Designing an antibody Fv against an anti-sigma factor antagonist

The target is an anti-sigma factor antagonist from Bacillales: MADINQIDDIVVVTLAGELDNLQANRIRSTISSSIFTGKVRGIIWDLSRLGFMDSAGIGLILGRMRDLAPYNGETFIINPSPTMEKIFNFSGLGSNIRHGSVESVIGEIGGVLYEK

The starting Fv, numbered sequentially along each chain, is: VH: DVQLQESGPSLVKPSQTLSLTCSVTGDSITDDIWSWIRKFPGNRLEYMGYVFDERFIGYNPSLKSRISITRDTSKNQYYLDLNSVTTEDTATYYCANGGLAYWGQGTLVTVSA VL: DIVLTQSPATLSVTPGNSVSLSCRASQSVSNYLHWYQQKSHESPRLLIKYATTLESGIPSRFSGSGSGTDFTLSINSVETEDFGMYFCQQNAGGSITFGGGTKLEIK

Modelled complex:
């Protein structure tokens, strides 16, 4: 299951259960469209309810990071399982991991604390 | 302490399959990523690929048609199979963990007629 | 593939002097750049991870700096046990590659 919400200029992707190919394609299409408007400065991948993500799922995240690069956008992955954390570290995403709330991570995007 | 040790043949003929074993002691292989790397004559290092489990395996694109990496958690071992070898596959082969912090001692494999 | 270019290929130094080794990436690797030492007949040994973090058990005379595409390994006051090969390695973007190495030898 996947929910995609945009809060101002930040896209929050919430994943739960398992990610199948249909869900992955929908996520890719939706997020790419948002990025190419030029109005997205960050993506937060909320993995709090996700048990596992295979290499195709890792590719989904890496691909969106590449899409964001021309816009200097930031990517964060929150609350991965211990198993997924090892895989993210291996995949060059270790510095993108956070443990905490979506609100606290929004505050890190652009180096600005959000008070509202 | 985590220790890794490579084993297998030191000489393989062209067109055969090179098969190596990495034996891991001091920790279980079940919940980590395990790698194969090789060092050619002339000190060039090449990352060959990794295995976590059947859902998360990756290979260097230059080797993808010839390489297979598998594991056996009951033996705490993982394996490299490299098919259709040529003399250009002569190298020292290393096993290592995913973070490349723990390495085996390496095993020289020569491919020669 | 991301190409890592190390320079110089060989660096001769008298023990007690300090040296810097360069690693340049063909595209940004952020801080996903790591440094290894390999002495003759030994396996590679991790020195620096994530560009600047000293691995546990590594002498403090080793340090790393840089981000993006330009990285430096510095050895302050080289000791006789420091001679050997040095490699950089990146794991950015789902790929892993090594640099060609720098040989550190006694002058």
């Amino acid at each position: 299951m996947a929910d995609i919400n945009q809060i101002d200029d930040i896209v929050v992707v919430t994943l739960a259960g398992e990610l199948d190919n249909l869900q992955a394609n929908r996520i890719r299409s939706t997020i790419s469209s948002s990025i190419f408007t030029g109005k997205v400065r960050g993506i937060i991948w909320d993995l709090s309810r996700l048990g596992f993500m295979d290499s195709a799922g890792i590719g989904l995240i890496l691909g969106r990071m590449r899409d964001l690069a021309p816009y200097n956008g930031e990517t964060f992955i929150i609350n991965p399982s211990p198993t997924m954390e090892k895989i993210f570290n291996f995949s060059g995403l270790g510095s993108n991991i956070r443990h905490g709330s979506v609100e606290s991570v929004i505050g890190e995007i652009g180096g600005v604390l959000y008070e509202k | 302490d985590v220790q890794l040790q490579e084993s297998g043949p030191s000489l393989v003929k062209p067109s055969q399959t090179l098969s190596l074993t990495c034996s891991v002691t001091g920790d279980s292989i079940t919940d980590d990523i395990w790698s194969w790397i090789r060092k050619f004559p002339g000190n060039r290092l090449e990352y060959m690929g990794y295995v976590f489990d059947e859902r998360f395996i990756g290979y260097n694109p230059s080797l993808k048609s010839r390489i297979s990496i598998t594991r056996d958690t009951s033996k705490n071992q993982y394996y490299l199979d490299l098919n259709s070898v040529t003399t250009e596959d002569t190298a020292t082969y290393y096993c290592a963990n995913g973070g490349l912090a723990y390495w085996g001692q390496g095993t020289l494999v020569t491919v020669s007629a | 593939d991301i190409v890592l270019t190390q320079s110089p290929a060989t660096l001769s130094v008298t023990p007690g002097n300090s040296v810097s080794l360069s690693c340049r990436a063909s595209q940004s690797v952020s801080n996903y750049l790591h440094w290894y030492q390999q002495k003759s007949h030994e396996s590679p040994r991790l020195l620096i991870k994530y560009a600047t973090t000293l691995e546990s058990g590594i002498p403090s005379r080793f340090s790393g700096s840089g981000s993006g595409t330009d990285f430096t390994l510095s050895i302050n006051s080289v000791e006789t046990e420091d001679f050997g090969m040095y490699f950089c390695q990146q794991n950015a973007g789902g790929s892993i590659t090594f640099g060609g190495g720098t040989k550190l030898e006694i002058k």

All structures and binding outcomes here are computed predictions, with no affinity measurements behind them.

What happens with VL Tyr32Phe/Ile96Leu? Tyr32 rests on target Gly92 and hydrogen-bonds to its backbone, Ser95 and Asn96, while Ile96 lies against target Phe90. The variant is predicted to bind more weakly than the starting design, which remains the incumbent, the best so far. Phe32 meets target Gly92, Gly94 and Ser95 without hydrogen bonds, and Leu96 only grazes Phe90. Either replacement could be responsible.

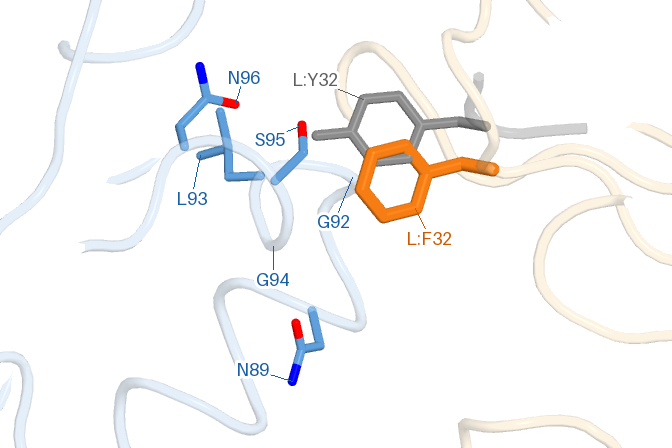
VL Tyr32Phe near target Gly92, Gly94, Ser95 and Asn96, with the old side chain gray, the new one orange and target residues blue. Here and below, any dashes link polar atoms that lie close in one sampled model; some don't hold up in repeat predictions, and the text doesn't count them.

How does VH Arg55Ile fare, given that the arginine lies against target Phe52? It is predicted to bind more weakly. No reliable pose emerges, so we can only guess that a short, branched side chain cannot reach as arginine does.

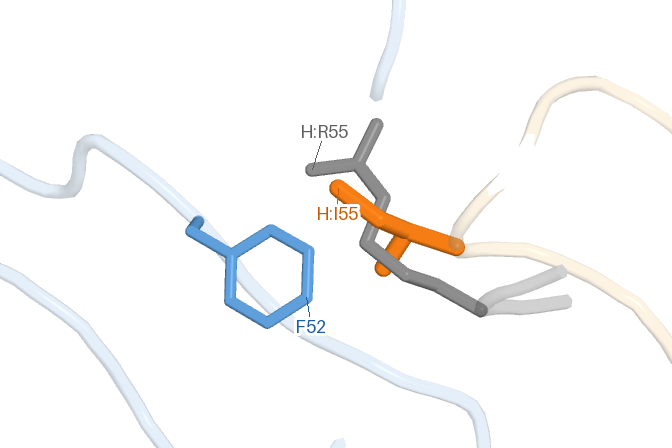
VH Arg55Ile beside target Phe52.

What about VL Tyr32Leu alone, replacing the tyrosine that hydrogen-bonds to target Gly92, Ser95 and Asn96? This design is predicted to bind more tightly and becomes the incumbent. Leucine keeps only the packing on Gly92. Elsewhere, VH Phe56 leaves target Asp54, and VL Asn91 loses its bond to the backbone of target Phe90. These losses do not explain the gain, though exposed hydrogen bonds often earn little because water competes for them.

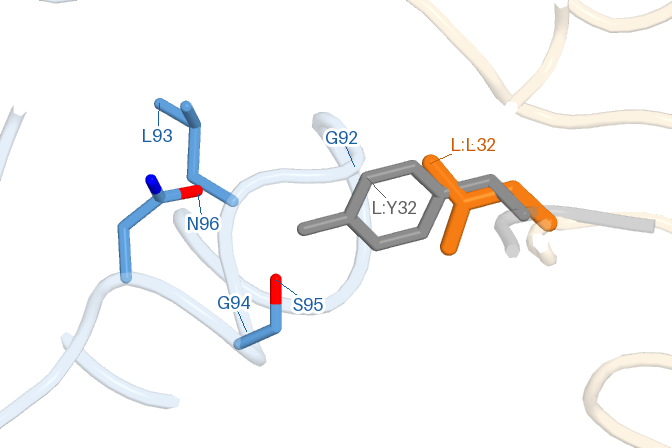
VL Tyr32Leu near target Gly92, Ser95 and Asn96.

What do two tryptophans do, in VH Tyr50Trp with VL Gly94Trp? Tyr50 contacts target Phe90, and Gly94 shares a backbone hydrogen bond with target Ser91. Predicted binding is far weaker. The complex cannot be modelled with confidence, and crowding at either site is a plausible cause.

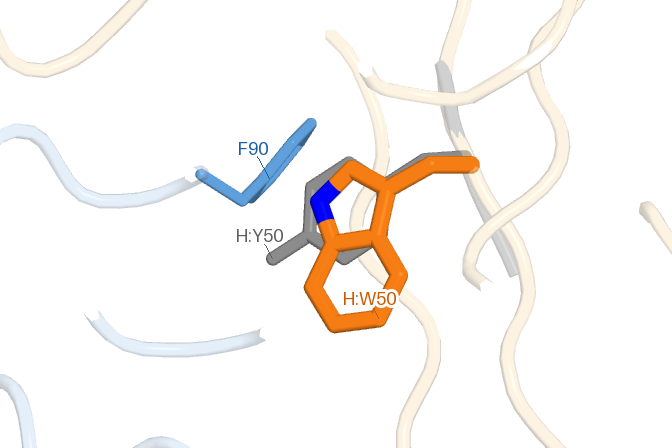
VH Tyr50Trp beside target Phe90, with the variant laid onto the earlier design's pose.

Where does VH Asp31Ser with VL Gly94Tyr lead? Both original residues hydrogen-bond through their backbones, Asp31 to target Lys86 and Gly94 to target Ser91. The pair is predicted to bind much more weakly. Ser31 preserves its bond, but Tyr94 makes no lasting contact, and VH Phe56 trades target Phe90 for Asp54. Suspicion falls on position 94, although this trial does not isolate it.

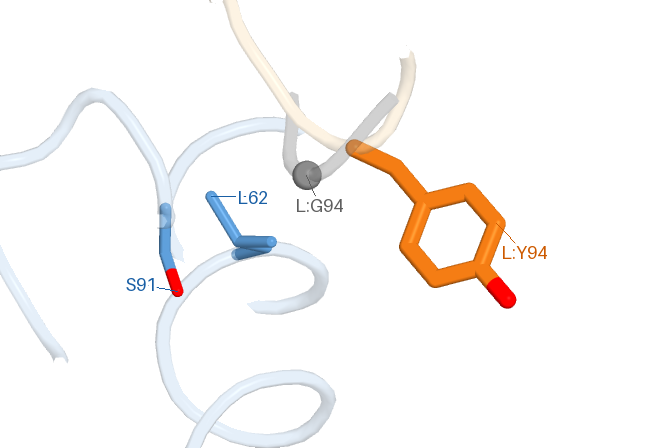
VL Gly94Tyr near target Leu62 and Ser91.

VH Ser35 has no steady contact with the target, so what does Ser35Ile bring? The variant is predicted to bind more weakly. Ile35 reaches target Phe90, but VH Phe56 shifts off that ring toward target Met53, Asp54 and Met84. VH Phe52 also loses target Phe52, and VL Asn91 loses a bond to the backbone of target Asn89. The new contact may cost more in rearrangement than it returns.

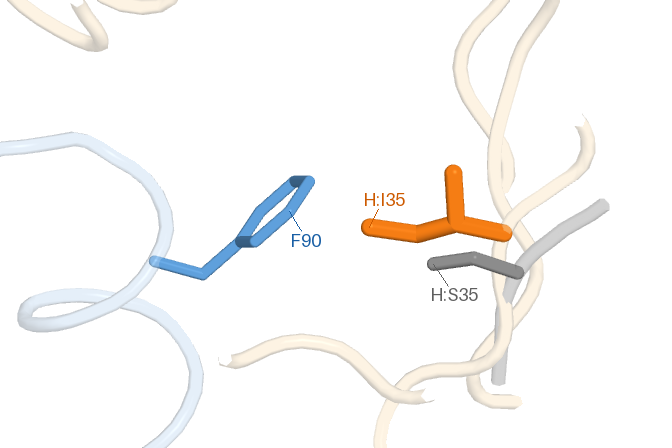
VH Ser35Ile beside target Phe90.

And VH Phe52Val, where the ring lies against target Phe52, Thr83 and Ile87? The prediction is much weaker binding, with no dependable pose. Valine is hydrophobic too, but probably too short to cover this patch.

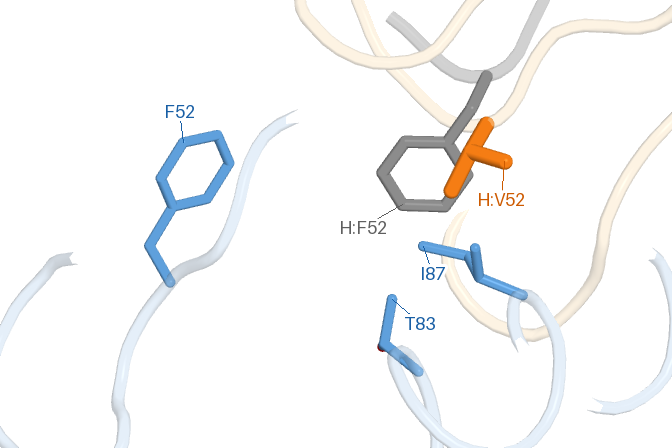
VH Phe52Val near target Phe52, Thr83 and Ile87.

What follows from VL Gly94His by itself, at the residue whose backbone bonds to target Ser91? It is predicted to bind far more weakly. The bond disappears and histidine merely brushes target Leu62 and Arg66, while VH Phe56 regains target Asp54. Glycine, lacking a side chain, may allow a loop shape or a close approach that larger residues find difficult.

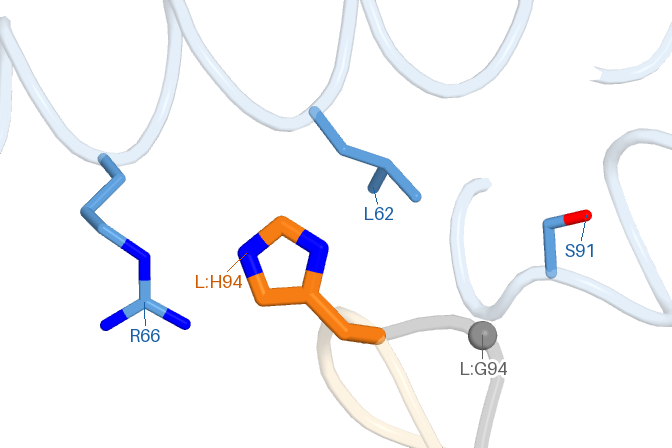
VL Gly94His near target Leu62, Arg66 and Ser91.

How do VH Ile33Trp/Phe56Arg and VL Gly93Tyr behave together? Ile33 touches target Ile87 and Phe90, Phe56 touches both of these and Ser55, and Gly93 skims target Leu62 and Ser91. Much weaker binding is predicted, and the pose is uncertain. Bulk and charge on a largely hydrophobic surface could be the trouble, but we cannot apportion it among the replacements.

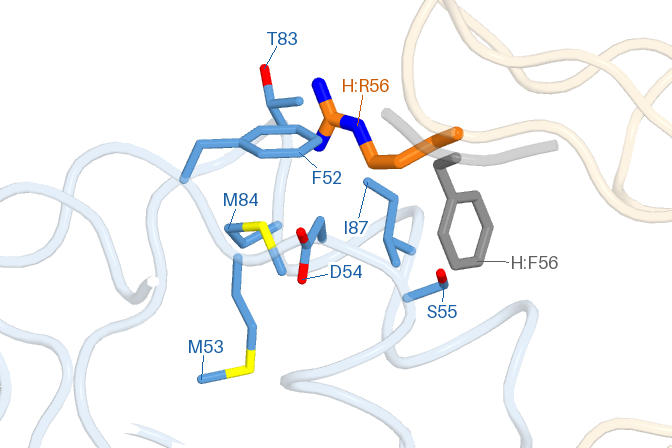
VH Phe56Arg near target Asp54, Ser55 and Ile87, with the variant laid onto the earlier design's pose.

What if we combine VH Phe52Leu with VL Ile96Phe? The first position contacts target Phe52, Thr83 and Ile87, and the second target Phe90. This variant is predicted to bind far more weakly. Without a trustworthy pose, a gap at VH 52 and crowding at VL 96 both remain conjectures.

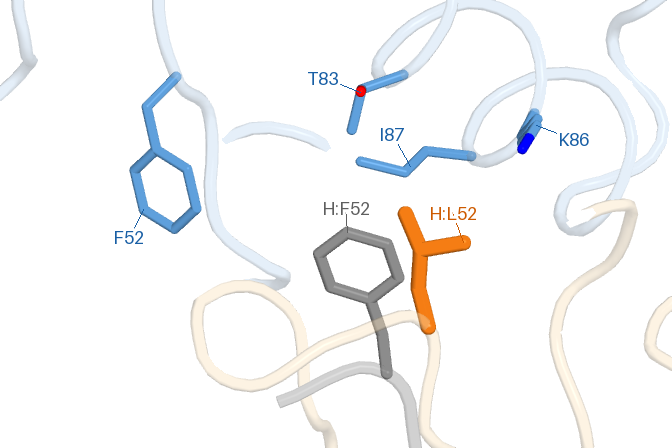
VH Phe52Leu near target Phe52, Thr83 and Ile87.

How does a flexible, polar side chain do in VL Gly94Gln, again at the backbone bond to target Ser91? Binding is predicted to be much weaker. Glutamine loses the bond and finds no stable partner, although VH Phe56 picks up target Asp54. The difficulty at this position evidently extends beyond rings.

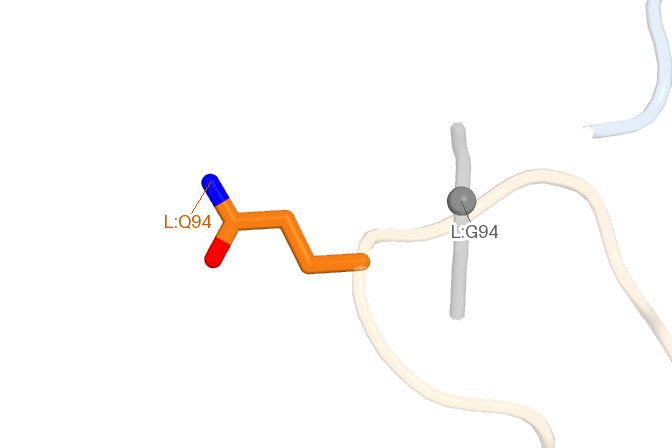
VL Gly94Gln, with the old binder laid onto the new pose and no target residue close enough to draw.

Next door, VL Gly93 makes only glancing contact with target Leu62 and Ser91, so what does Gly93Met do? It is predicted to bind more tightly, and we carry it forward. Methionine settles against Leu62, Met65 and Arg66 on a target helix, while VH Phe56 moves from target Phe90 toward Met53, Asp54 and Met84. A flexible nonpolar chain probably buries surface that glycine left uncovered.

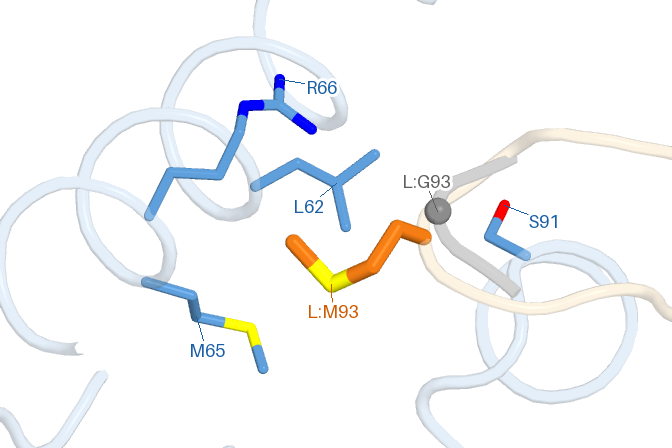
VL Gly93Met near target Leu62, Met65 and Arg66.

What comes of VH Ser35Ile/Phe56Met on this background? Ser35 still has no regular partner, and Phe56 now touches target Met53, Asp54, Ser55, Ile58, Met84 and Ile87. The pair is predicted to bind more tightly and takes over as incumbent. Ile35 meets target Phe90, Met56 holds Asp54, Ser55, Ile58 and Ile87, and VL Met93 gains a backbone bond with target Ser91. Ile35 was unfavorable earlier, so perhaps the pliable Met56 accommodates it, but VL Met93 has also arrived since then.

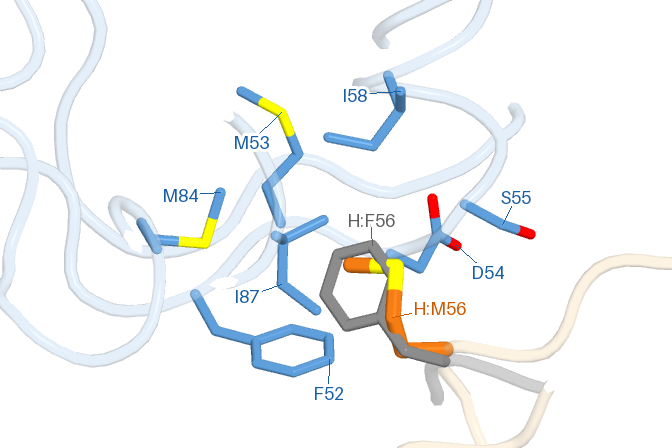
VH Phe56Met near target Asp54, Ser55, Ile58 and Ile87.

What does a charge do in VL Leu32Glu, where leucine rests on target Gly92? The variant is predicted to bind more weakly. Glutamate touches the same glycine but gains no salt bridge, so it may shed water without compensation.

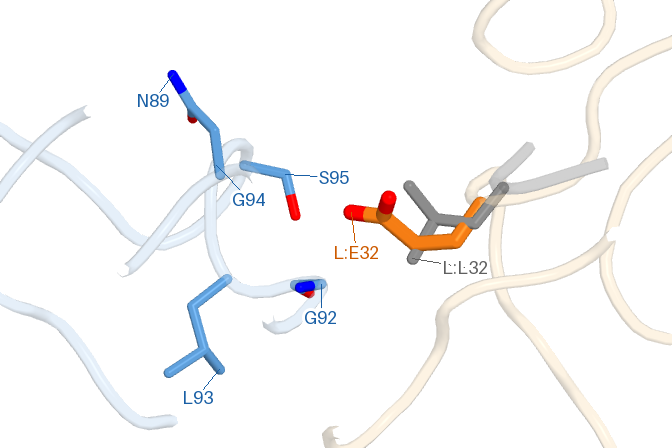
VL Leu32Glu beside target Gly92.

How should we judge VH Ile35Thr/Phe52Met/Asp53Thr? Ile35 contacts target Phe90, Phe52 contacts target Thr83 and Ile87, and Asp53 has no consistent contact. Together they are predicted to bind more tightly, and all three enter the incumbent. Thr35 keeps Phe90, Met52 lies on target Thr83 and Lys86, and Thr53 stays unengaged. Elsewhere in VH, Ile33 gains target Lys86, Tyr50 gains target Ile87, and Arg55 forms a salt bridge with target Asp54. Slimmer side chains may let the loops seat better, though no single replacement can take the credit.

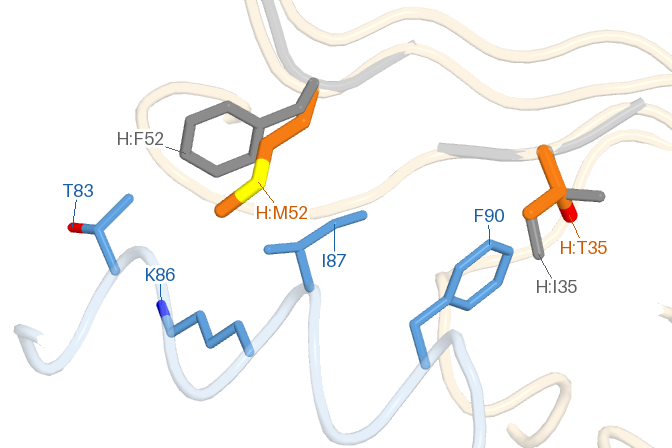
VH Ile35Thr/Phe52Met near target Thr83, Lys86, Ile87 and Phe90.

What about VH Asp32Asn, where the aspartate just reaches target Lys86? It is predicted to bind about as tightly, so the incumbent stays. Asparagine hydrogen-bonds to the lysine, but giving up the negative charge may offset that gain.

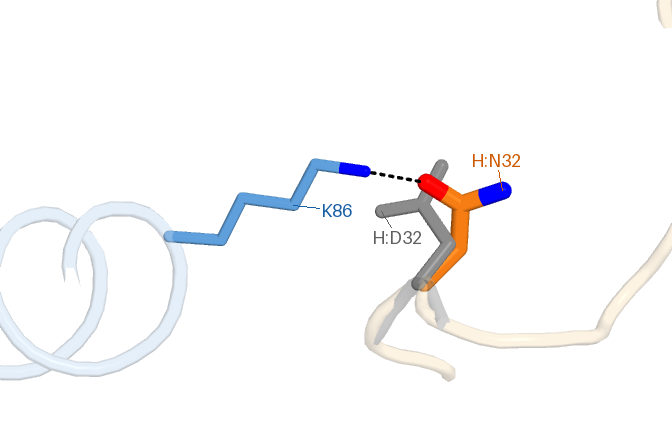
VH Asp32Asn beside target Lys86.

What results from VH Ile33Leu/Tyr50Ala with VL Leu32His? Ile33 and Tyr50 both touch target Ile87 and Phe90, Ile33 also touches Lys86, and Leu32 sits on target Gly92. The design is predicted to bind far more weakly. Leu33 and Ala50 retain only Phe90, VH Met56 loses target Met53, and VL Met93 loses target Leu62. His32 adds a bond to the Gly92 backbone, VH Met52 reaches Ile87 and VH Ile57 bonds to target Ser55, but these apparently cannot make up for the thinner hydrophobic packing.

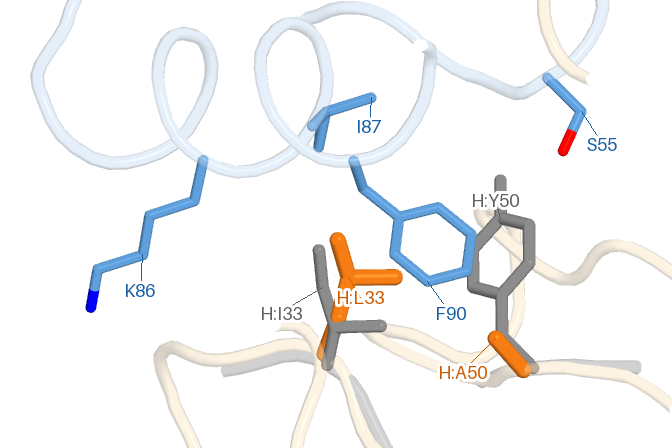
VH Ile33Leu/Tyr50Ala near target Lys86, Ile87 and Phe90.

And how does VH Gly98Thr with VL Gly94Arg turn out? Gly98 lightly touches target Phe90, and Gly94 has its backbone bond to target Ser91. The variant is predicted to bind more weakly. Arg94 keeps that bond, adds one to the backbone of target Ser55 and lies along target Ile58 and Leu62. However, Thr98 has no firm contact, VL Asn91 loses its backbone bond with target Gly92, and VL Met93 leaves target Met65. Either replacement might disturb the neighboring contacts.

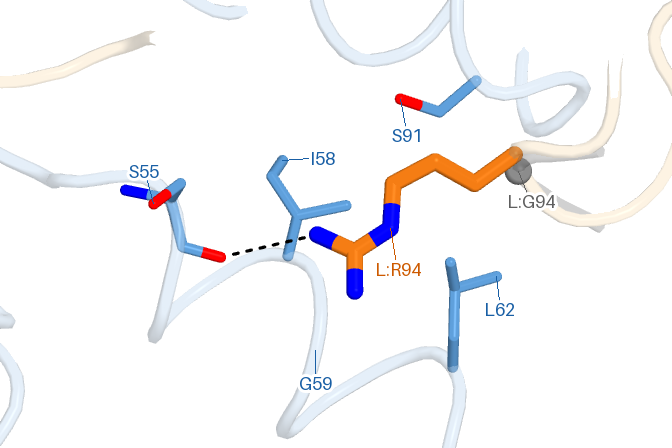
VL Gly94Arg near target Ser55, Ile58, Leu62 and Ser91.

The best design overall carries VH Ser35Thr/Phe52Met/Asp53Thr/Phe56Met and VL Tyr32Leu/Gly93Met. It has a confidently modelled interface and is predicted to bind far more tightly than the starting Fv.

Its sequence is: VH: DVQLQESGPSLVKPSQTLSLTCSVTGDSITDDIWTWIRKFPGNRLEYMGYVMTERMIGYNPSLKSRISITRDTSKNQYYLDLNSVTTEDTATYYCANGGLAYWGQGTLVTVSA VL: DIVLTQSPATLSVTPGNSVSLSCRASQSVSNLLHWYQQKSHESPRLLIKYATTLESGIPSRFSGSGSGTDFTLSINSVETEDFGMYFCQQNAMGSITFGGGTKLEIK

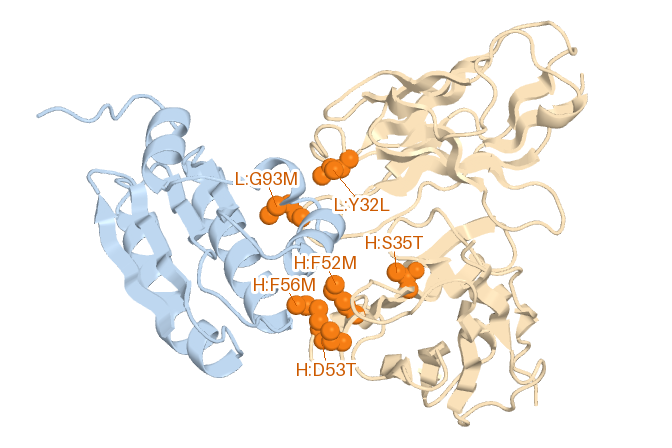
The whole final complex, with the target pale blue, the binder pale orange and side chains that differ from the start as orange spheres.

What, then, does this target want? The predictions favor close, largely nonpolar packing around its Ile87 and Phe90. VH Ile33 and Tyr50 touch both, while VH Thr35, VH Tyr47 and VL Ile96 help enclose Phe90. Flexible methionines suit the surrounding patches: VH 52 on target Thr83 and Lys86, VH 56 on target Met53 through Ser55, Ile58 and Ile87, and VL 93 on target Leu62 and Met65. Of these, only VL Met93 was tested alone. Leucine is the preferred residue at VL 32, against target Gly92.

The favored polar contacts are a salt bridge from VH Arg55 to target Asp54, a backbone bond from VH Asp31 to target Lys86, and bonds from VL Asn91, Met93 and Gly94 to the target backbone from Asn89 to Gly92. The predictions argue against replacing VL Gly94, putting valine at VH 52, isoleucine at VH 55 or glutamate at VL 32, and, less certainly, against large changes of size around target Phe90. An added contact is worth having only when weighed against what its neighbors lose.